The starting design is a 71-residue minibinder that lays its first helix and the following loop against its target, the tRNA-binding domain of the phenylalanine–tRNA ligase beta subunit from Mycoplasma mycoides subsp. mycoides SC. All structures and binding effects here are computed, not measured, and may be mistaken.

Target sequence: NSLNSELILGYVEQSKQIPDTHLKLNQVNIGTKSLQIVCGASNVDANQFVVIAPINATIANGLTLTSKKIQNYESQGMICALNEIGIDLSVINKEDQLKIYNVSDKNLDLKKYIGSDVK

Starting design: NNLYYSFALSYIRLNGFDPDDKADKAKDWAEKAAKVLEKYKDKIKSGEDMKKILDEAQESGELESLEDYFN

This is the structural model for those sequences.
Amino acid sequence: NSLNSELILGYVEQSKQIPDTHLKLNQVNIGTKSLQIVCGASNVDANQFVVIAPINATIANGLTLTSKKIQNYESQGMICALNEIGIDLSVINKEDQLKIYNVSDKNLDLKKYIGSDVK
Amino acid sequence: NNLYYSFALSYIRLNGFDPDDKADKAKDWAEKAAKVLEKYKDKIKSGEDMKKILDEAQESGELESLEDYFN
Repeated sequence: NSLNSELILGYVEQSKQIPDTHLKLNQVNIGTKSLQIVCGASNVDANQFVVIAPINATIANGLTLTSKKIQNYESQGMICALNEIGIDLSVINKEDQLKIYNVSDKNLDLKKYIGSDVK
Repeated sequence: NNLYYSFALSYIRLNGFDPDDKADKAKDWAEKAAKVLEKYKDKIKSGEDMKKILDEAQESGELESLEDYFN
């Protein structure tokens, strides 16, 4: 269904800590444009391939993304964790349940797929 | 159930309370929120209903607000 077609492969071009917070301000390339996304996951950093739920996407658990101001920065989507792309929490190590999913594939040049739908 | 807990974790993250140094607090709040969702499960047909239930529970005091809990 359209729910799965709403998630996009993105590339984190820049990730900078917001002063006096645990949050990072991320500039994420989704092929046609860059999104600004606020994220507090411990493992978010620049030069990562990630799964992006843009504004108006509905993730696997039913939450629909809206634009939010967090620490005075507009957040234009979400960098997804595994459960948000549909992986059951019961099969995710507890220490990883609050981390974003870092996409990797040694056999693919993922830069060619930035902006592609994730299934 | 895992769906309600998963929704609650994402609800926290959407509102900017993602847990780095507060992971235990985030999980604790999400467990409490999941229990609220379970209590009203007959009213849930979509994620919009889950969001409404959590919003209203925070306003009524049935569930401690995210702002108060994390501050």

Along the binder's helix, Ser6, Ser10 and Arg13 make polar contacts around target Asn61, Asn83 and Glu84, while Phe7 and Leu14 cover target Leu63. In the loop, Asp18 reaches target His22 and Gly40. Each variant is compared with the parent sequence, the best design up to that point, and every change is in the binder.

What does Leu3→Gln/Phe7→Leu do? Predicted affinity is lower. Gln3 only grazes target Asn61, where leucine rested, and Leu7 keeps target Asn61 and Leu63 but loses Gly62. Thinner nonpolar cover may be the cost, though either change could be responsible.

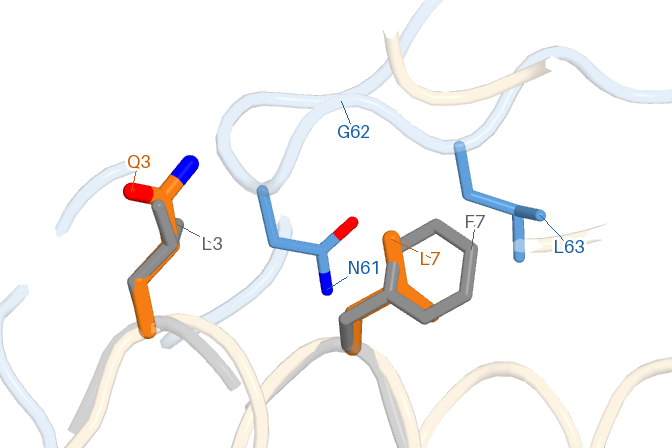
Leu3→Gln/Phe7→Leu beside target Asn61, Gly62 and Leu63, with old side chains gray, new ones orange and target residues blue. In every panel, a dashed line is a polar contact in that particular model; the description keeps to bonds found in a majority of the models.

How does Arg13→Asn/Leu14→Gly fare? It underperforms badly in silico. Asn13 still touches target Met78 but lacks arginine's salt bridge to Glu84 and hydrogen bond to the Ile79 backbone. Glycine gives up leucine's packing against target Leu63, Lys68 and Met78, and may also loosen the helix.

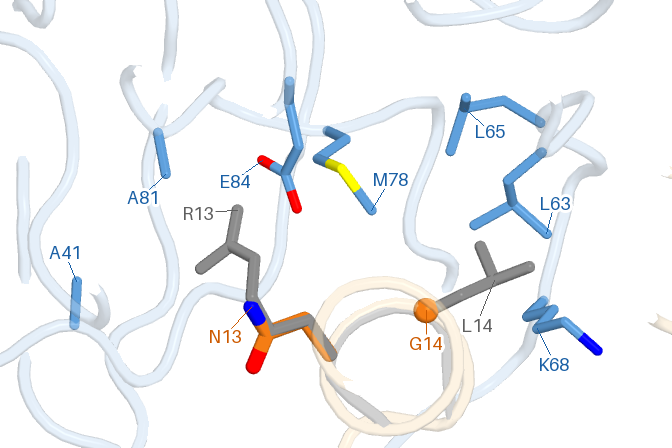
Arg13→Asn/Leu14→Gly near target Leu63, Lys68, Met78 and Glu84.

What would you expect from Arg13→Lys/Asp20→Tyr? The pair is predicted to weaken binding. Lysine preserves arginine's contacts, and Tyr20 trades target Ser42 for Ala41 and Leu98. The cost may lie nearby: binder Leu14 loses target Lys68 and Met78, and binder Asp18 loses its hydrogen bond to target Gly40.

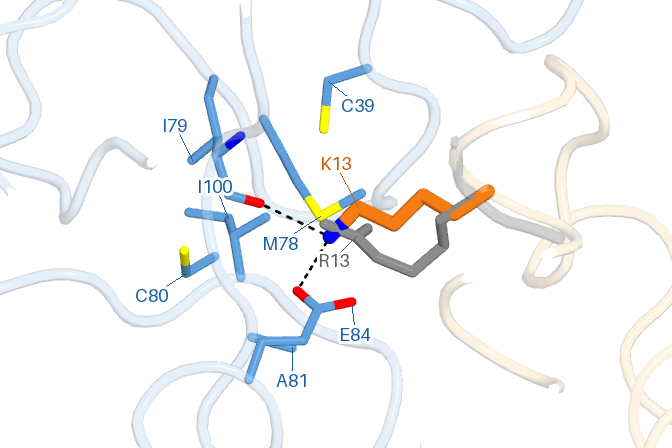
Arg13→Lys with target Met78, Ile79 and Glu84.

And Arg13→Tyr/Asp18→Val? Predicted affinity is much lower. Tyr13 turns to target Leu98, abandoning Met78, Ile79 and Glu84, while Val18 keeps neither of aspartate's hydrogen bonds to target His22 and Gly40. Removing polar anchors from both helix and loop probably explains the drop.

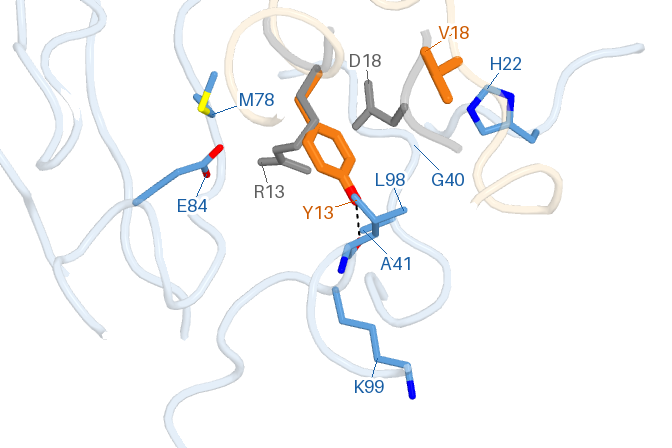
Arg13→Tyr/Asp18→Val among target His22, Gly40, Glu84 and Leu98.

What happens with Asp18→Asn alone? It underperforms the parent sequence in silico. Asparagine rests against target His22 without the earlier hydrogen bonds to His22 and Gly40. Since the two side chains are similar in size, the carboxylate seems to matter, perhaps as a better acceptor for a backbone NH.

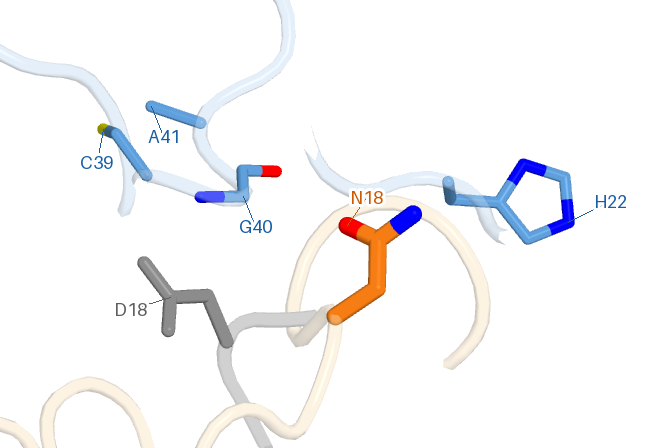
Asp18→Asn next to target His22 and Gly40.

Where does Leu14→Phe/Ala23→Ser lead? Predicted affinity is higher, and this becomes the parent sequence. Phe14 keeps target Leu63 and Lys68 and exchanges Met78 for Leu65 and Thr66. Ser23, like alanine, hardly reaches target Leu98. Elsewhere, binder Ser6 gains target Leu89, and binder Asp21 gains target Ser42 and Lys99. The ring may suit its leucine-lined patch, but neither change is tested alone.

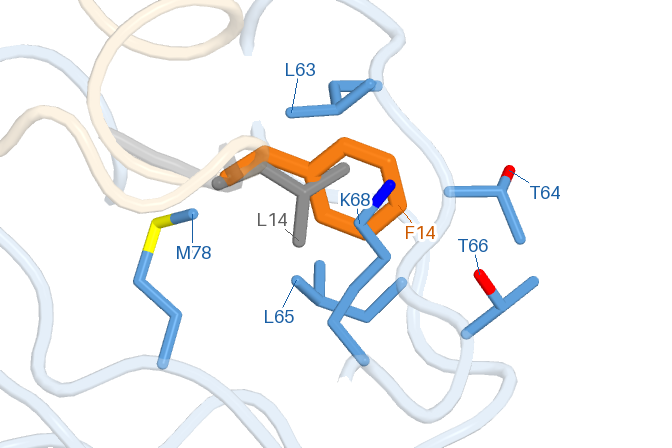
Leu14→Phe against target Leu63, Leu65, Thr66 and Lys68.

What about Asp18→Leu/Gly47→Asn? This variant is predicted to weaken binding sharply. Leu18 finds nonpolar partners in target Leu23, Val38 and Ile70, and Asn47 settles against target Gly62. These gains apparently cannot repay the lost hydrogen bonds from binder position 18 to target Gly40 and from binder Asn15 to target Lys68.

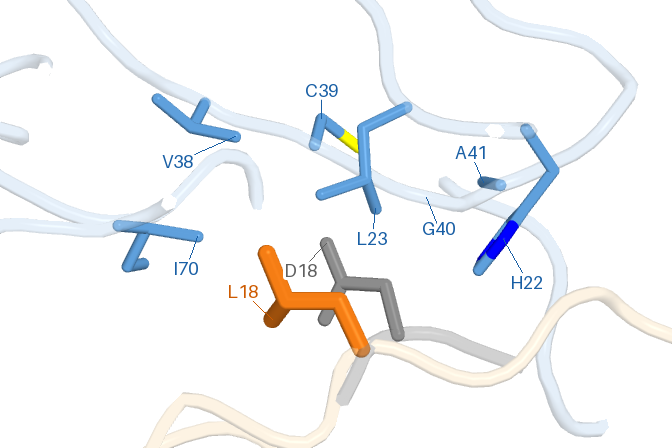
Asp18→Leu among target Leu23, Val38, Gly40 and Ile70.

How does Phe14→Met compare? Predicted affinity is essentially unchanged, so Phe14 stays. Methionine holds target Leu63 and Leu65 and takes Met78 in place of Thr66 and Lys68. An aromatic ring appears unnecessary here.

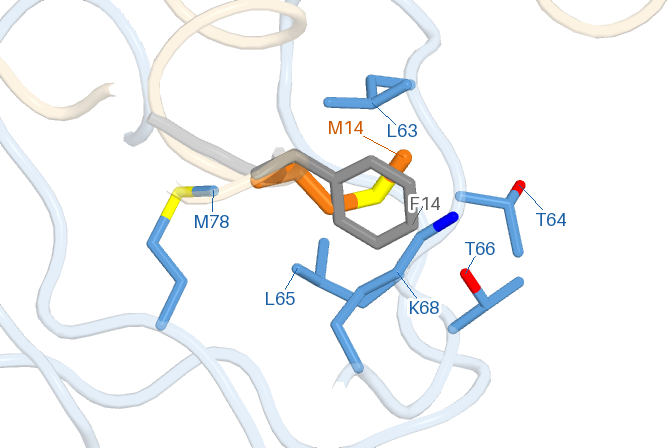
Phe14→Met beside target Leu63, Leu65 and Met78.

What follows from Ser6→Ile/Leu9→Val? In silico, it underperforms by a wide margin. Ile6 still touches target Leu89 but loses serine's hydrogen bonds to Asn61 and Asn83. The shorter Val9 keeps target Leu98 and lets go of Leu89. Both newcomers are also beta-branched, which may suit the helix poorly.

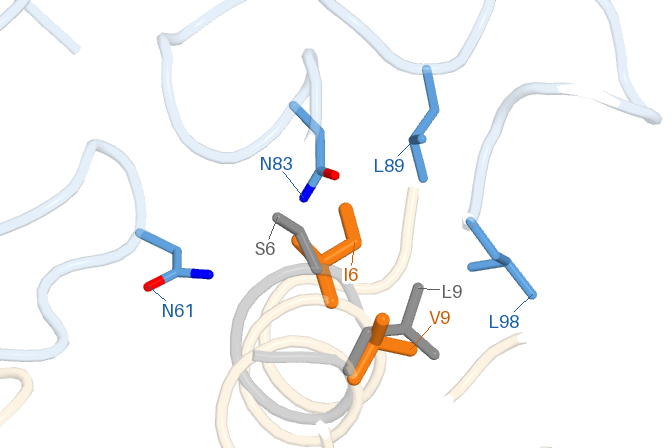
Ser6→Ile/Leu9→Val with target Asn61, Asn83, Leu89 and Leu98.

And if the changes are Ser6→His/Gly16→Lys? Predicted affinity is far lower. The variant cannot be placed reliably on the target, so its contacts are unknown. Histidine might crowd the spot where serine bonded to target Asn61 and Asn83, or the loop might need the flexibility of Gly16, which scarcely met the target.

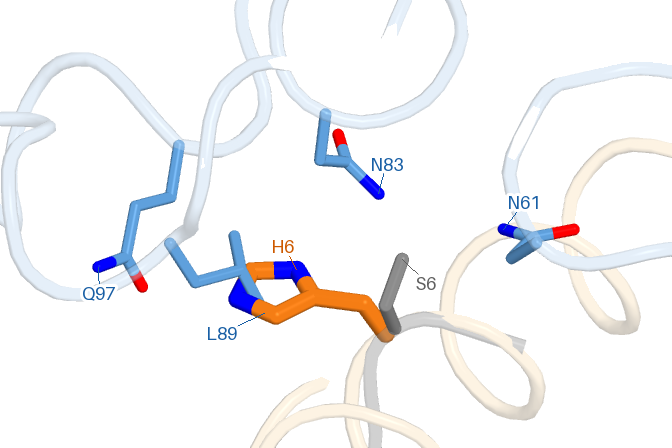
Ser6→His, laid onto the earlier design's pose, near target Asn61, Asn83 and Leu89.

What is your guess for Leu9→Pro/Ser23→Ala? It is predicted to weaken binding greatly, again with no dependable bound arrangement. Leu9 lay against target Leu89 and Leu98, and proline may disrupt both that packing and the helix itself. It is the likelier cause, since the starting design accommodated Ala23.

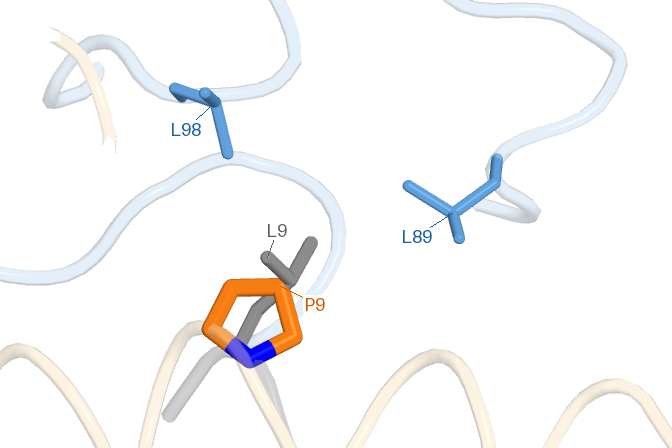
Leu9→Pro with target Leu89 and Leu98.

What does Lys27→Phe do in the second helix? It outperforms the parent sequence in silico and is carried forward. Lysine bonded to the backbone of target Lys94 and touched Leu98; phenylalanine instead lies against target Lys94, Gln97 and Leu98. Broad nonpolar contact seems worth more here than that hydrogen bond.

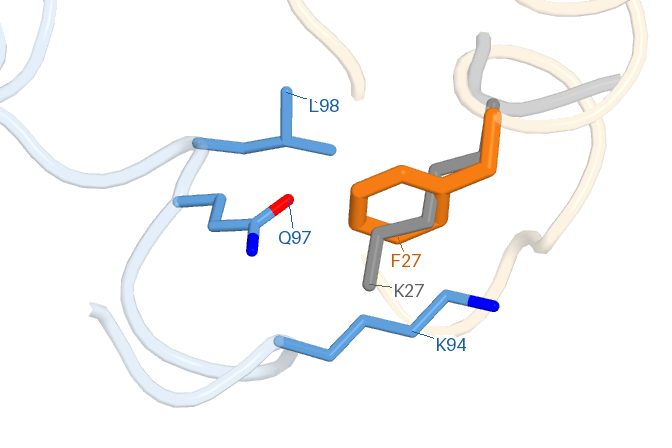
Lys27→Phe against target Lys94, Gln97 and Leu98.

How about Leu3→Ser/Asp20→Arg? Predicted affinity is lower. Arg20 makes fuller contact with target His22 than aspartate did, but Ser3 nearly loses target Asn61, and binder Asp18 no longer bonds to target Gly40. Either loss could contribute.

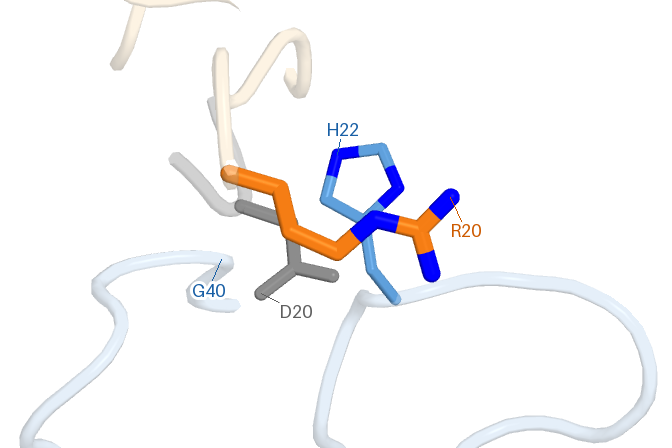
Asp20→Arg near target His22 and Gly40.

Which way does Phe7→Thr/Met50→Asn go? It underperforms heavily in silico. Thr7 adds a hydrogen bond to the backbone of target Asn61 but gives up Gly62, and binder Phe14 slips off target Leu63. Position 50 stays at the fringe of the interface. Losing the ring is a plausible cause, though Asn50 could also disturb the binder's fold.

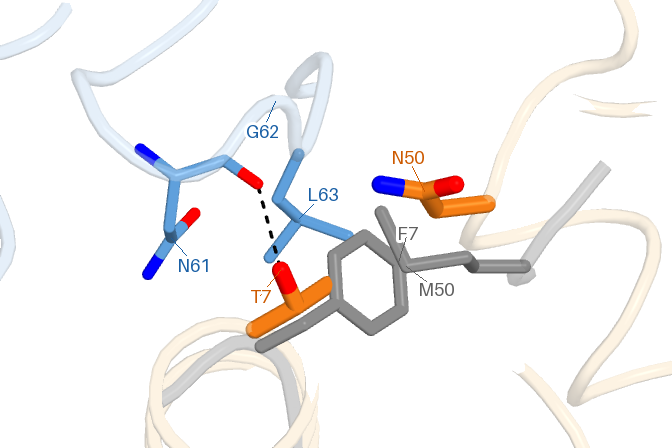
Phe7→Thr/Met50→Asn beside target Asn61, Gly62 and Leu63.

What comes of Pro19→Asp/Asp20→Pro? The swap is predicted to strengthen binding and joins the parent sequence. Both positions previously just brushed the target. Now both lie against target His22, Asp19 bonds to it through the backbone, and Pro20 also reaches target Ser42. Binder Gly16 and Asp18 bond to that histidine too, although Asp18 loses its bond to target Gly40. The loop seems to fit better around the histidine.

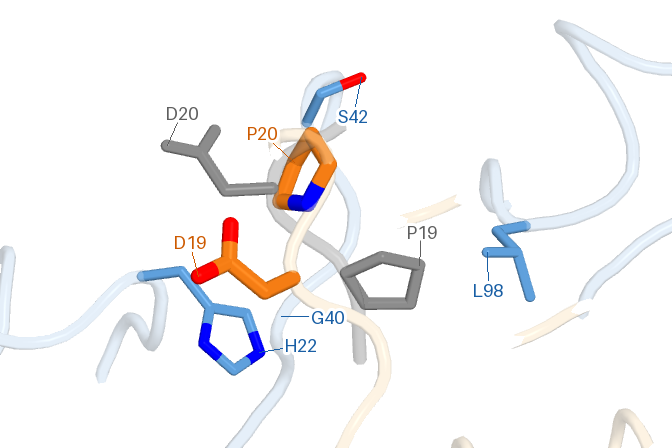
Pro19→Asp/Asp20→Pro with target His22, Gly40 and Ser42.

What should we expect of Phe14→Ser/Asp18→Glu? Predicted affinity stays about level, and the parent sequence is kept. Ser14 largely forfeits the ring's packing on target Leu63, Leu65 and Lys68, while Glu18 bonds to target Gly40 instead of His22. The changes may offset each other, or both may matter little; the contacts do not settle it.

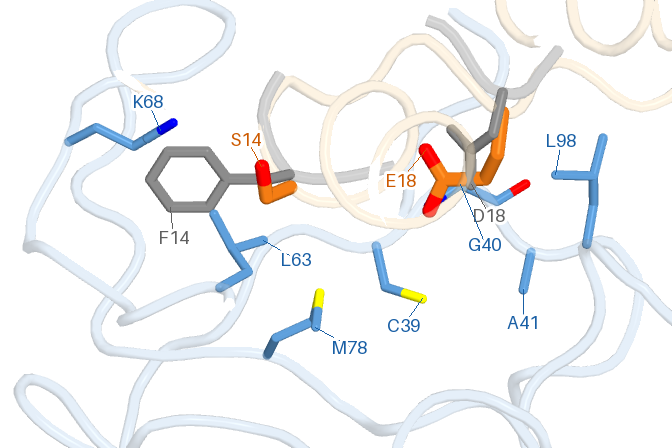
Phe14→Ser/Asp18→Glu near target Gly40, Leu63, Lys68 and Leu98.

The best design overall carries Leu14→Phe/Pro19→Asp/Asp20→Pro/Ala23→Ser/Lys27→Phe. Its interface is modelled with confidence, and its predicted affinity is far higher than the starting design's.

Final design: NNLYYSFALSYIRFNGFDDPDKSDKAFDWAEKAAKVLEKYKDKIKSGEDMKKILDEAQESGELESLEDYFN

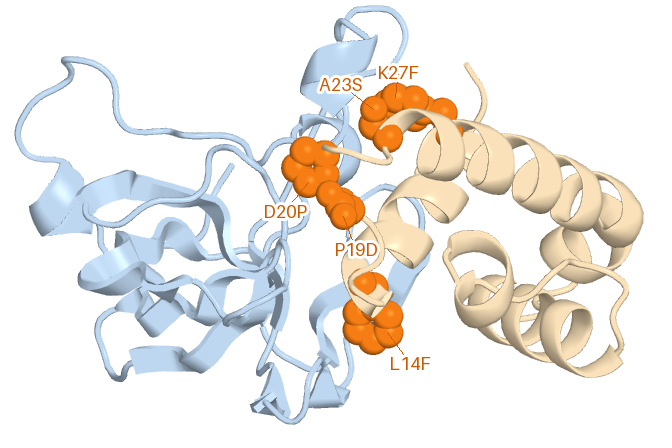
The final complex, target pale blue and binder pale orange, with side chains that differ from the start as orange spheres.

So what does this target want from a binder? The predictions favor a first helix with a polar center: small hydrogen-bonding Ser6 and Ser10 facing target Asn61, Asn83 and Glu84, and a long, positive Arg13 reaching target Glu84 and the Ile79 backbone. The case for Ser10 rests on contacts alone. Around that center they favor nonpolar Leu3, Phe7 and Leu9, plus Phe27 beside target Leu98. Position 14 is more forgiving, taking phenylalanine or methionine, and even serine when paired with Glu18.

In the loop, they favor an acidic residue at 18, followed by Asp19 and Pro20 against target His22. Judging mostly from paired changes, they discourage removing the charge at 13 or 18, adding bulk at 6, trimming nonpolar cover at 3 or 7, and putting proline within the first helix.